Target, the cobalamin biosynthesis protein CbiG from Cyanophyceae: MWVGIGFKQGTAPQLIVIAIEQVFQKYLLDESAIAGIATIDTKALDTALIKICHQRHWLLQTFSAAKLSTVLVPNPSAIITKATGTPSVAEAAAILAADNGELGAKLLVPKNIFRLSGLPGVVTVAVAQEIQA

Starting antibody Fv: VH: DVQLQESGPSLVKPSQTLSLTCSVTGDSVTSQAWSWIRKFPGNRLEYMGYVTPSGNTYYNPSLKSRISITRDTSKNQYYLDLNSVTTEDTATYYCANKNGNYWGQGTLVTVSA VL: DIVLTQSPATLSVTPGNSVSLSCRASQSIDFELHWYQQKSHESPRLLIKYDIVRESGIPSRFRGRGRGTRFRLSINSVETEDFGMYFCQQTFTKPWTFGGGTKLEIK

Backbone model:
């Protein structure tokens, strides 16, 4: 499974970890089945995200806004498209990472938005799985 | 509302297998990871291991050859088996979810001849 | 294994005063430190997760802070219900380990 995330600069790294935990609990998914995290390429050098992935033995894949815009997503946003050049970072990144050029991907969890009072930032989470032969 | 309850013997003889049950209500035993933690005399806590929604396990290396954590989805229970016990295994045993926000009441197990 | 050293071992306080409990890790654990309370004859209760995040239903007088190897739990205006044991736990590296605890008792 691939976890797609979107977050603004300055988001608390605790919120990334908590958002993934809560999504997996809510949707009855196993975190041990996570292959990696997928996001927009502007996050490729985010130190907190790199540390989270390294500690959990998760791969980190990133995609350009142009590449993300090629993906049909169930929850597109005209406002987000104007702001980022892509309709959904979390959903599109999850789908692209899980697809890996084979049988395509299934979106298991649509975009979920997380924030916590007292923590800076907002995290969007989606989960996709490669289609098995 | 999630509730956990330990059950099993309070006295086990050395060299025997300690077997405990955790009954889960208000959630499925397959919906999250479930763990065993023990507290020794003198307030030392040890994280023993957990079982994941897919049935994968993690065991503390100090217990690897002696510990087994299993579950029964039809009874909504998960289990601890600890083989070849000694008096040093005397502790209060807790079931909890992996994230530590739900705990059973704890059960004292004494290992004595 | 990562060793968590809690200090002081015992802290005596009059209700209404504030306290700070210390947990020091033998190496950096980033933010993966959690705080538990355990009262006599009760199971542990999660207070703070990931260094600073209060668990749902935990009063705001409990506050976590820390950096890498040094972590503190503050209790502002201690109430009589707060007396008991406090444990820190790390989840940065397996095996996951607990501190030896701090006993908070009435002065």
């Amino acid at each position: 499974m691939w976890v797609g995330i979107g977050f603004k600069q300055g988001t608390a790294p605790q919120l990334i970890v908590i958002a993934i935990e809560q999504v997996f609990q809510k949707y009855l998914l196993d975190e041990s089945a996570i292959a990696g995290i997928a996001t927009i390429d502007t996050k490729a050098l985010d130190t907190a995200l790199i540390k989270i992935c390294h500690q959990r033995h998760w791969l980190l894949q990133t995609f350009s806004a142009a590449k993300l815009s090629t993906v049909l997503v169930p929850n597109p946003s005209a406002i987000i498209t104007k702001a980022t050049g892509t309709p959904s970072v979390a959903e599109a990144a999850a789908i692209l990472a899980a697809d890996n050029g084979e049988l395509g991907a299934k979106l298991l969890v649509p975009k979920n938005i997380f924030r916590l009072s007292g923590l800076p930032g907002v995290v969007t989470v989606a989960v996709a799985q490669e289609i098995q032969a | 509302d999630v509730q956990l309850q330990e059950s099993g013997p309070s006295l086990v003889k050395p060299s025997q297998t300690l077997s405990l049950t955790c009954s889960v209500t208000g959630d499925s035993v397959t919906s999250q990871a479930w763990s065993w933690i023990r507290k020794f005399p003198g307030n030392r806590l040890e994280y023993m291991g957990y079982v994941t929604p897919s049935g994968n396990t993690y065991y503390n290396p100090s217990l690897k050859s002696r510990i087994s954590i299993t579950r029964d989805t039809s009874k909504n229970q998960y289990y601890l088996d600890l083989n070849s016990v000694t008096t040093e295994d005397t502790a209060t045993y807790y079931c909890a979810n992996k994230n530590g926000n739900y705990w059973g009441q704890g059960t004292l197990v004494t290992v004595s001849a | 294994d990562i060793v968590l050293t809690q200090s002081p071992a015992t802290l005596s306080v009059t209700p209404g005063n504030s306290v700070s409990l210390s947990c020091r890790a033998s190496q950096s654990i980033d933010f993966e430190l959690h705080w538990y309370q355990q009262k006599s004859h009760e199971s542990p209760r999660l207070l703070i997760k990931y260094d600073i995040v209060r668990e749902s239903g935990i009063p705001s007088r409990f506050r976590g802070r820390g950096r890498g190897t040094r972590f503190r739990l503050s209790i502002n205006s201690v109430e009589t219900e707060d007396f008991g044991m406090y444990f820190c736990q790390q989840t940065f590296t397996k095996p996951w380990t607990f501190g030896g605890g701090t006993k908070l008792e009435i002065k």

The site comprised a helical face of CbiG (P13, Q14, V17, I18, E21, Q25), the stretch from L28 to S32, helical residues Q55 and R56, and loop residues L116 and L119. Numbering is sequential along each chain; binder residues carry VH or VL, and all others are the target's. Initially, VL covered most of the helical face and reached Q55, R56 and L119, while CDR-H2 of VH met D30 and S32. All structures and effects described here are model predictions, untested by experiment. Each mutant was compared with its parent, the best design up to that point.

The binder was altered by VH S31M in CDR-H1, and its predicted grip loosened. The serine had only grazed Q25 and L28, whereas methionine settled against L28. That added hydrophobic contact did not explain the decline, and the serine stayed.

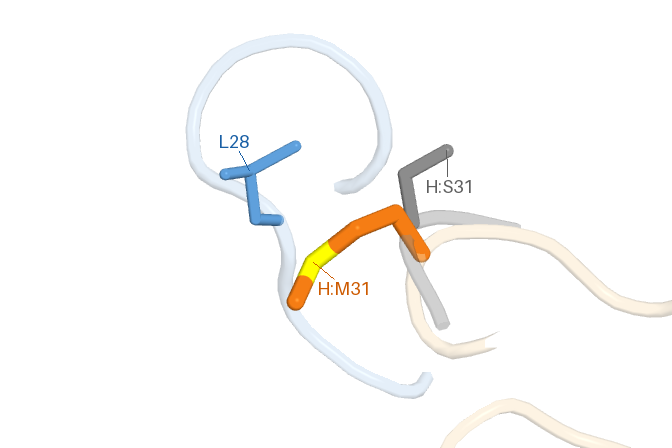
VH S31M beside target L28, with the old side chain gray, the new one orange and target residues blue. Here and below, any dashes link polar atoms that lie close in one sampled model; the text counts only contacts that most of the models share.

For VH T52S/S54G/N99Q, predicted binding held about level. In CDR-H2, VH S52 preserved the hydrogen bond to D30, while VH G54 kept the backbone bond to it but gave up the serine's other contacts. In CDR-H3, the longer VH Q99 gained a hydrogen bond to Q25. Loss and gain may have cancelled, and the parent was retained.

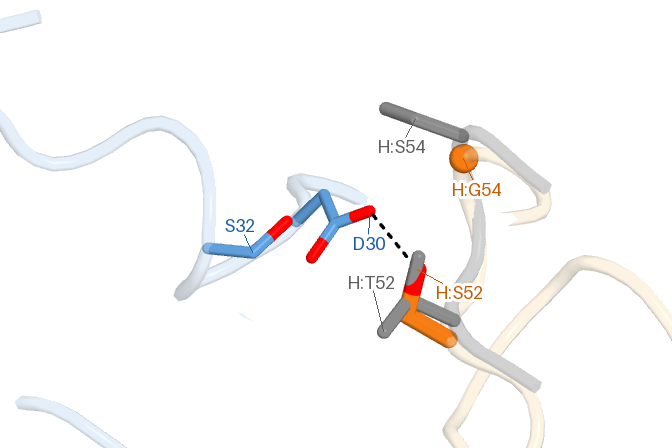
VH T52S/S54G with target D30 and S32.

VL F31G pushed modelled binding sharply downward. This CDR-L1 ring had lain across P13, Q14 and V17, and without it the Fv could not be placed reliably. Glycine presumably left that largely nonpolar patch uncovered and may also have made the loop more flexible.

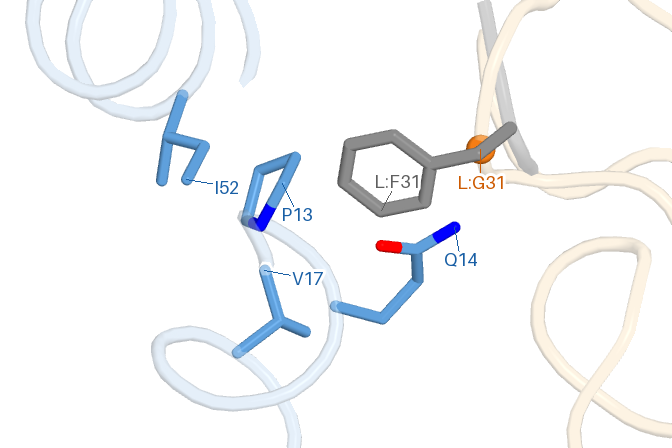
VL F31G laid onto the parent's pose, with target P13, Q14, V17 and I52.

Changing the binder by VH S31L weakened its computed hold. Like methionine, leucine rested against L28, which serine had hardly reached. A larger hydrophobic side chain here apparently carried a cost that the contacts did not reveal, and the starting design remained the parent.

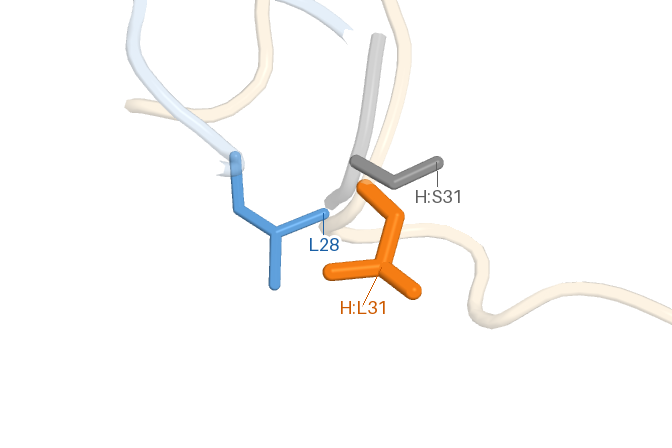
VH S31L with target L28.

With VH P53I/N99R and VL E32Q, predicted binding improved. VH N99 had scarcely reached E21 and Q25; arginine lay along both, hydrogen-bonded to Q25 and the E21 backbone, and formed salt bridges with E21 and E31, as suits a long cation in acidic surroundings. In CDR-L1, VL Q32 exchanged the glutamate's salt bridge with R56 for a hydrogen bond to Q55. VH I53 only brushed L28, L29 and D30, where proline had rested on D30. The gain could not be assigned to any single mutation, and all three passed into the new parent.

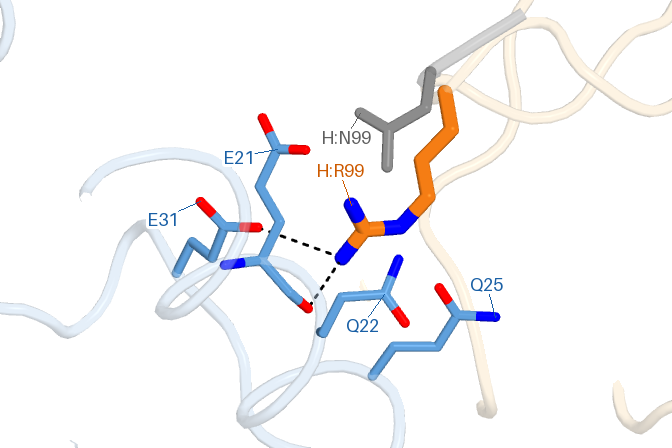
VH N99R with target E21, Q22, Q25 and E31.

VH R99P with VL F31Y/Y50G drove expected binding far down, leaving no dependable model of the complex. The mutations removed the arginine that engaged E21, Q25 and E31, along with the CDR-L2 tyrosine that spanned Q14, V17, I18 and E21, and added a hydroxyl to the ring over P13. Losing so much cover on the helix was a plausible cause, though the effects could not be separated.

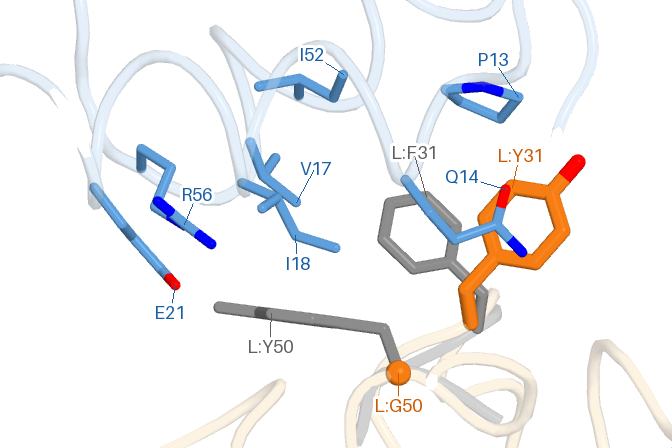
VL F31Y/Y50G laid onto the parent's pose, with target residues including P13, Q14, V17, I18 and E21.

The parent was altered by VL Q32Y, which tightened its predicted grip. Tyrosine kept a hydrogen bond to Q55 and also pressed against that residue, while VL T91 in CDR-L3 gained a backbone hydrogen bond to it. The ring probably helped by adding buried surface without sacrificing the polar contact. This mutant became the parent.

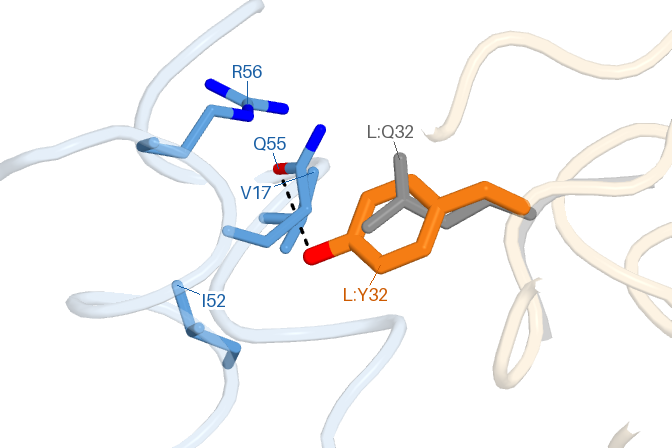
VL Q32Y with target V17, I52, Q55 and R56.

In the case of VH S31L with VL F31S/Y32T, computed binding worsened greatly, and no trustworthy placement emerged. Small polar side chains had replaced the CDR-L1 rings that covered P13, Q14, V17 and Q55. Lost aromatic packing was the likely cause, in line with VL F31G, although VH S31L had also been unfavorable alone.

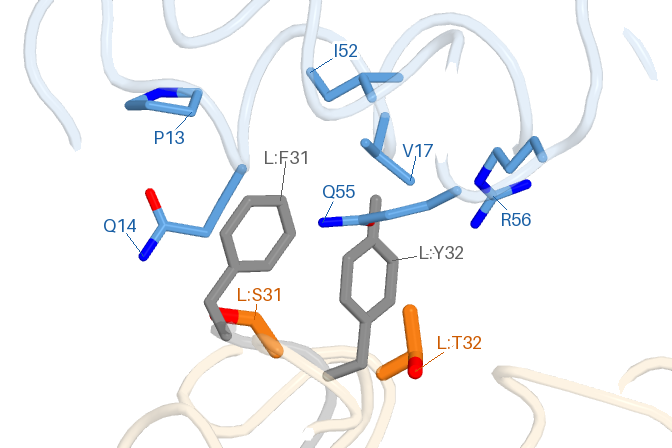
VL F31S/Y32T with target P13, Q14, V17, I52, Q55 and R56.

VL V53M sent predicted binding steeply downward. In CDR-L2, valine had nestled among Q14, I18 and L119. Methionine kept I18 but reached toward L116, abandoning Q14 and L119. The contact of framework residue VL K49 with I18 and the VL T91 bond to Q55 also disappeared, suggesting that the longer side chain disturbed the seating of VL.

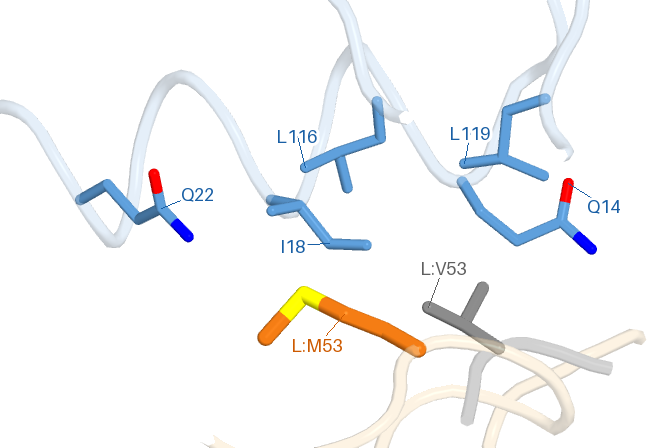
VL V53M with target Q14, I18, Q22, L116 and L119.

Introducing VH N56D and VL I52L/V53L loosened the modelled grip. VL L53 retained the valine's partners, but VL L52 lost Q14 while keeping L119, and VL K49 left I18. VH D56 lost the asparagine's faint contact with S32 and put a negative charge in the loop facing D30. Either that charge or the altered branching in CDR-L2 could have been responsible.

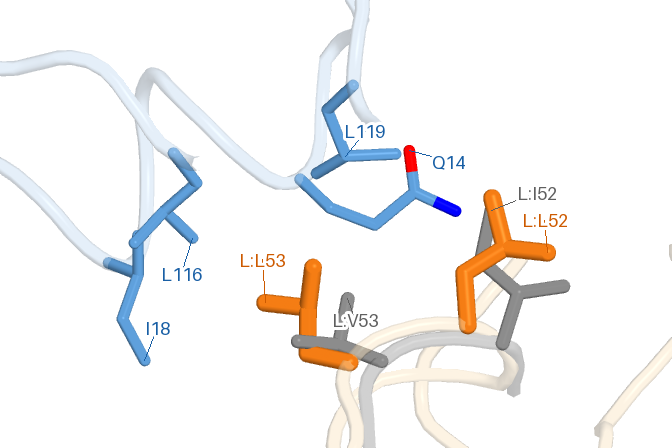
VL I52L/V53L with target Q14, I18, L116 and L119.

For VL Y50F, predicted binding worsened. Phenylalanine still covered Q14, V17, I18 and E21 and kept the backbone hydrogen bond with Q14. The bond to E21 vanished with the hydroxyl, however, and VL K49 again lost I18. With the ring's contacts intact, the hydroxyl-to-carboxylate bond appeared to contribute in its own right.

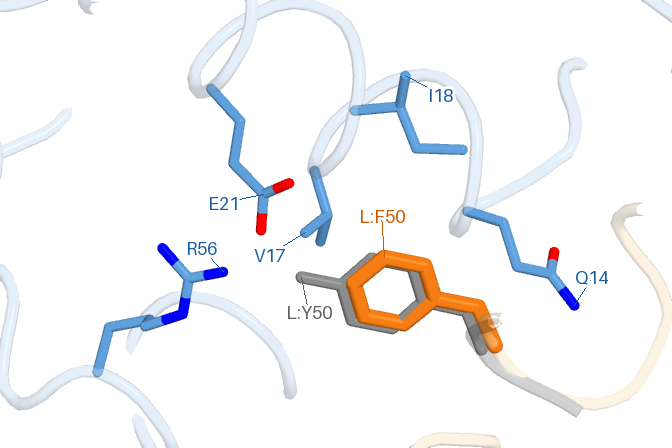
VL Y50F with target Q14, V17, I18, E21 and R56.

VH R99L moved computed binding essentially nowhere. Leucine still leaned on E21 but could make neither the hydrogen bonds to Q25 and the E21 backbone nor the salt bridge with E31. Those polar contacts may barely have repaid the cost of shedding water, leaving aliphatic contact with E21 as the useful part. The parent kept its arginine.

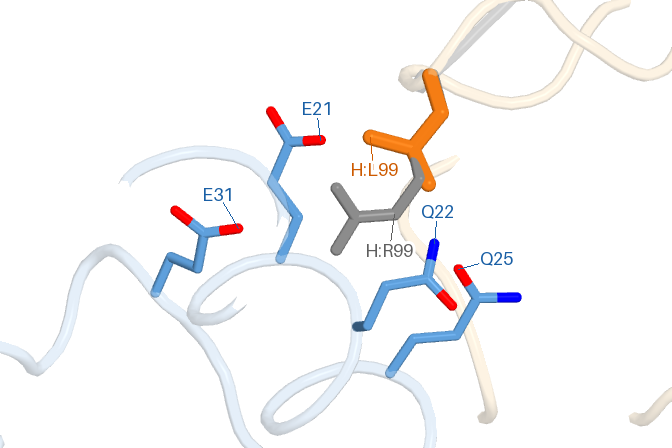
VH R99L with target E21, Q22, Q25 and E31.

The binder was altered by VL Y50T, and its predicted hold slackened drastically, with no reliable binding geometry. Threonine has a hydroxyl but was presumably too short to reach E21 or to span Q14, V17 and I18. Set beside the milder loss with phenylalanine, this pointed to a major role for the ring.

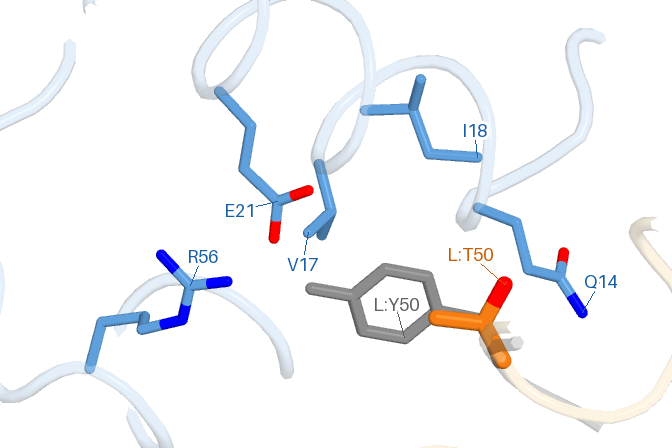
VL Y50T laid onto the parent's pose, with target Q14, V17, I18, E21 and R56.

With VH S54K and VL F31L/Y32W, expected binding became much worse. VH K54 stayed against D30 but lost the serine's hydrogen bonds, and VL L31 reached P13 and Q14 but no longer V17. VL W32 spread over V17, Q55 and R56, yet neither it nor VL T91 hydrogen-bonded to Q55. The broader ring seemingly could not offset these combined losses.

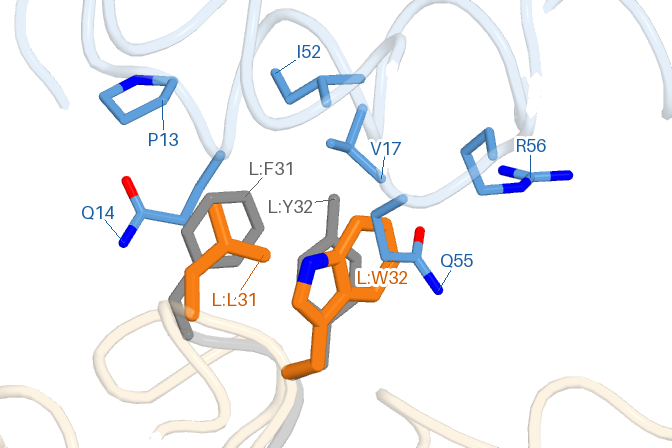
VL F31L/Y32W with target P13, Q14, V17, I52, Q55 and R56.

VH Q32T/T52Y/S54R pushed predicted binding downward. VH Y52 lay against D30 and S32, and VH R54 against D30, but the hydrogen bonds that threonine and serine had made to D30 were gone. In CDR-H1, VH T32 lost only a marginal contact with Q25. As in the lysine mutant, D30 seemed better served by small hydroxyl groups than by bulk or positive charge, though neither mutant isolated that effect.

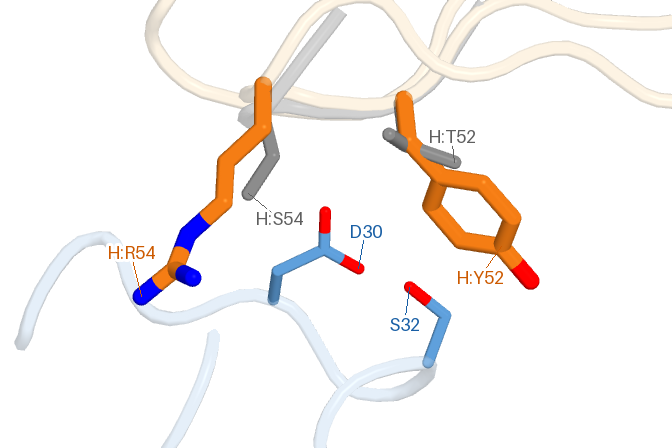
VH T52Y/S54R with target D30 and S32.

The best design overall, predicted to bind far better than the start, carried VH P53I/N99R and VL E32Y: VH: DVQLQESGPSLVKPSQTLSLTCSVTGDSVTSQAWSWIRKFPGNRLEYMGYVTISGNTYYNPSLKSRISITRDTSKNQYYLDLNSVTTEDTATYYCANKRGNYWGQGTLVTVSA VL: DIVLTQSPATLSVTPGNSVSLSCRASQSIDFYLHWYQQKSHESPRLLIKYDIVRESGIPSRFRGRGRGTRFRLSINSVETEDFGMYFCQQTFTKPWTFGGGTKLEIK

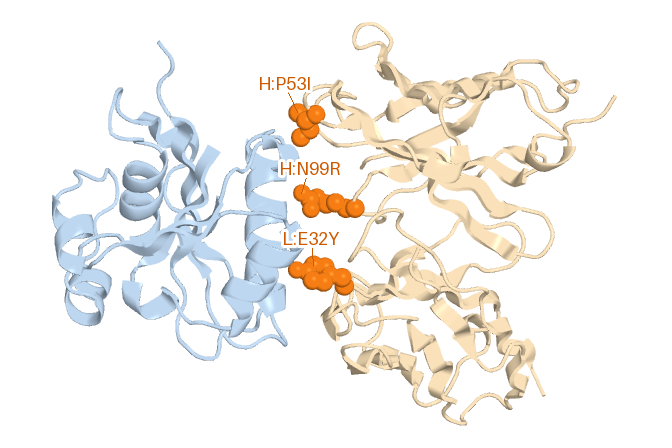
The final complex, with the target pale blue, the binder pale orange and side chains that differ from the start as orange spheres.

For this target, the predictions favored aromatic cover of the helix from P13 to E21, with phenylalanine at VL 31 and tyrosine at VL 50, the latter supplying both a ring and a hydroxyl for E21. They also favored tyrosine at VL 32 against Q55, supported by backbone hydrogen bonds from VL T91 and VL F92. The β-branched VL I52 and VL V53 suited the surface around Q14 and L119, and small hydrogen-bonding residues at VH 52 and VH 54 appeared to suit D30. At VH 99, arginine and leucine served about equally against E21, so charge seemed optional; VH I53, beside D30, was never tested alone. The models argued against shrinking the VL aromatics, lengthening VL 53, placing large hydrophobic residues at VH 31, or trading the hydrogen bonds to D30 and Q55 for bulk.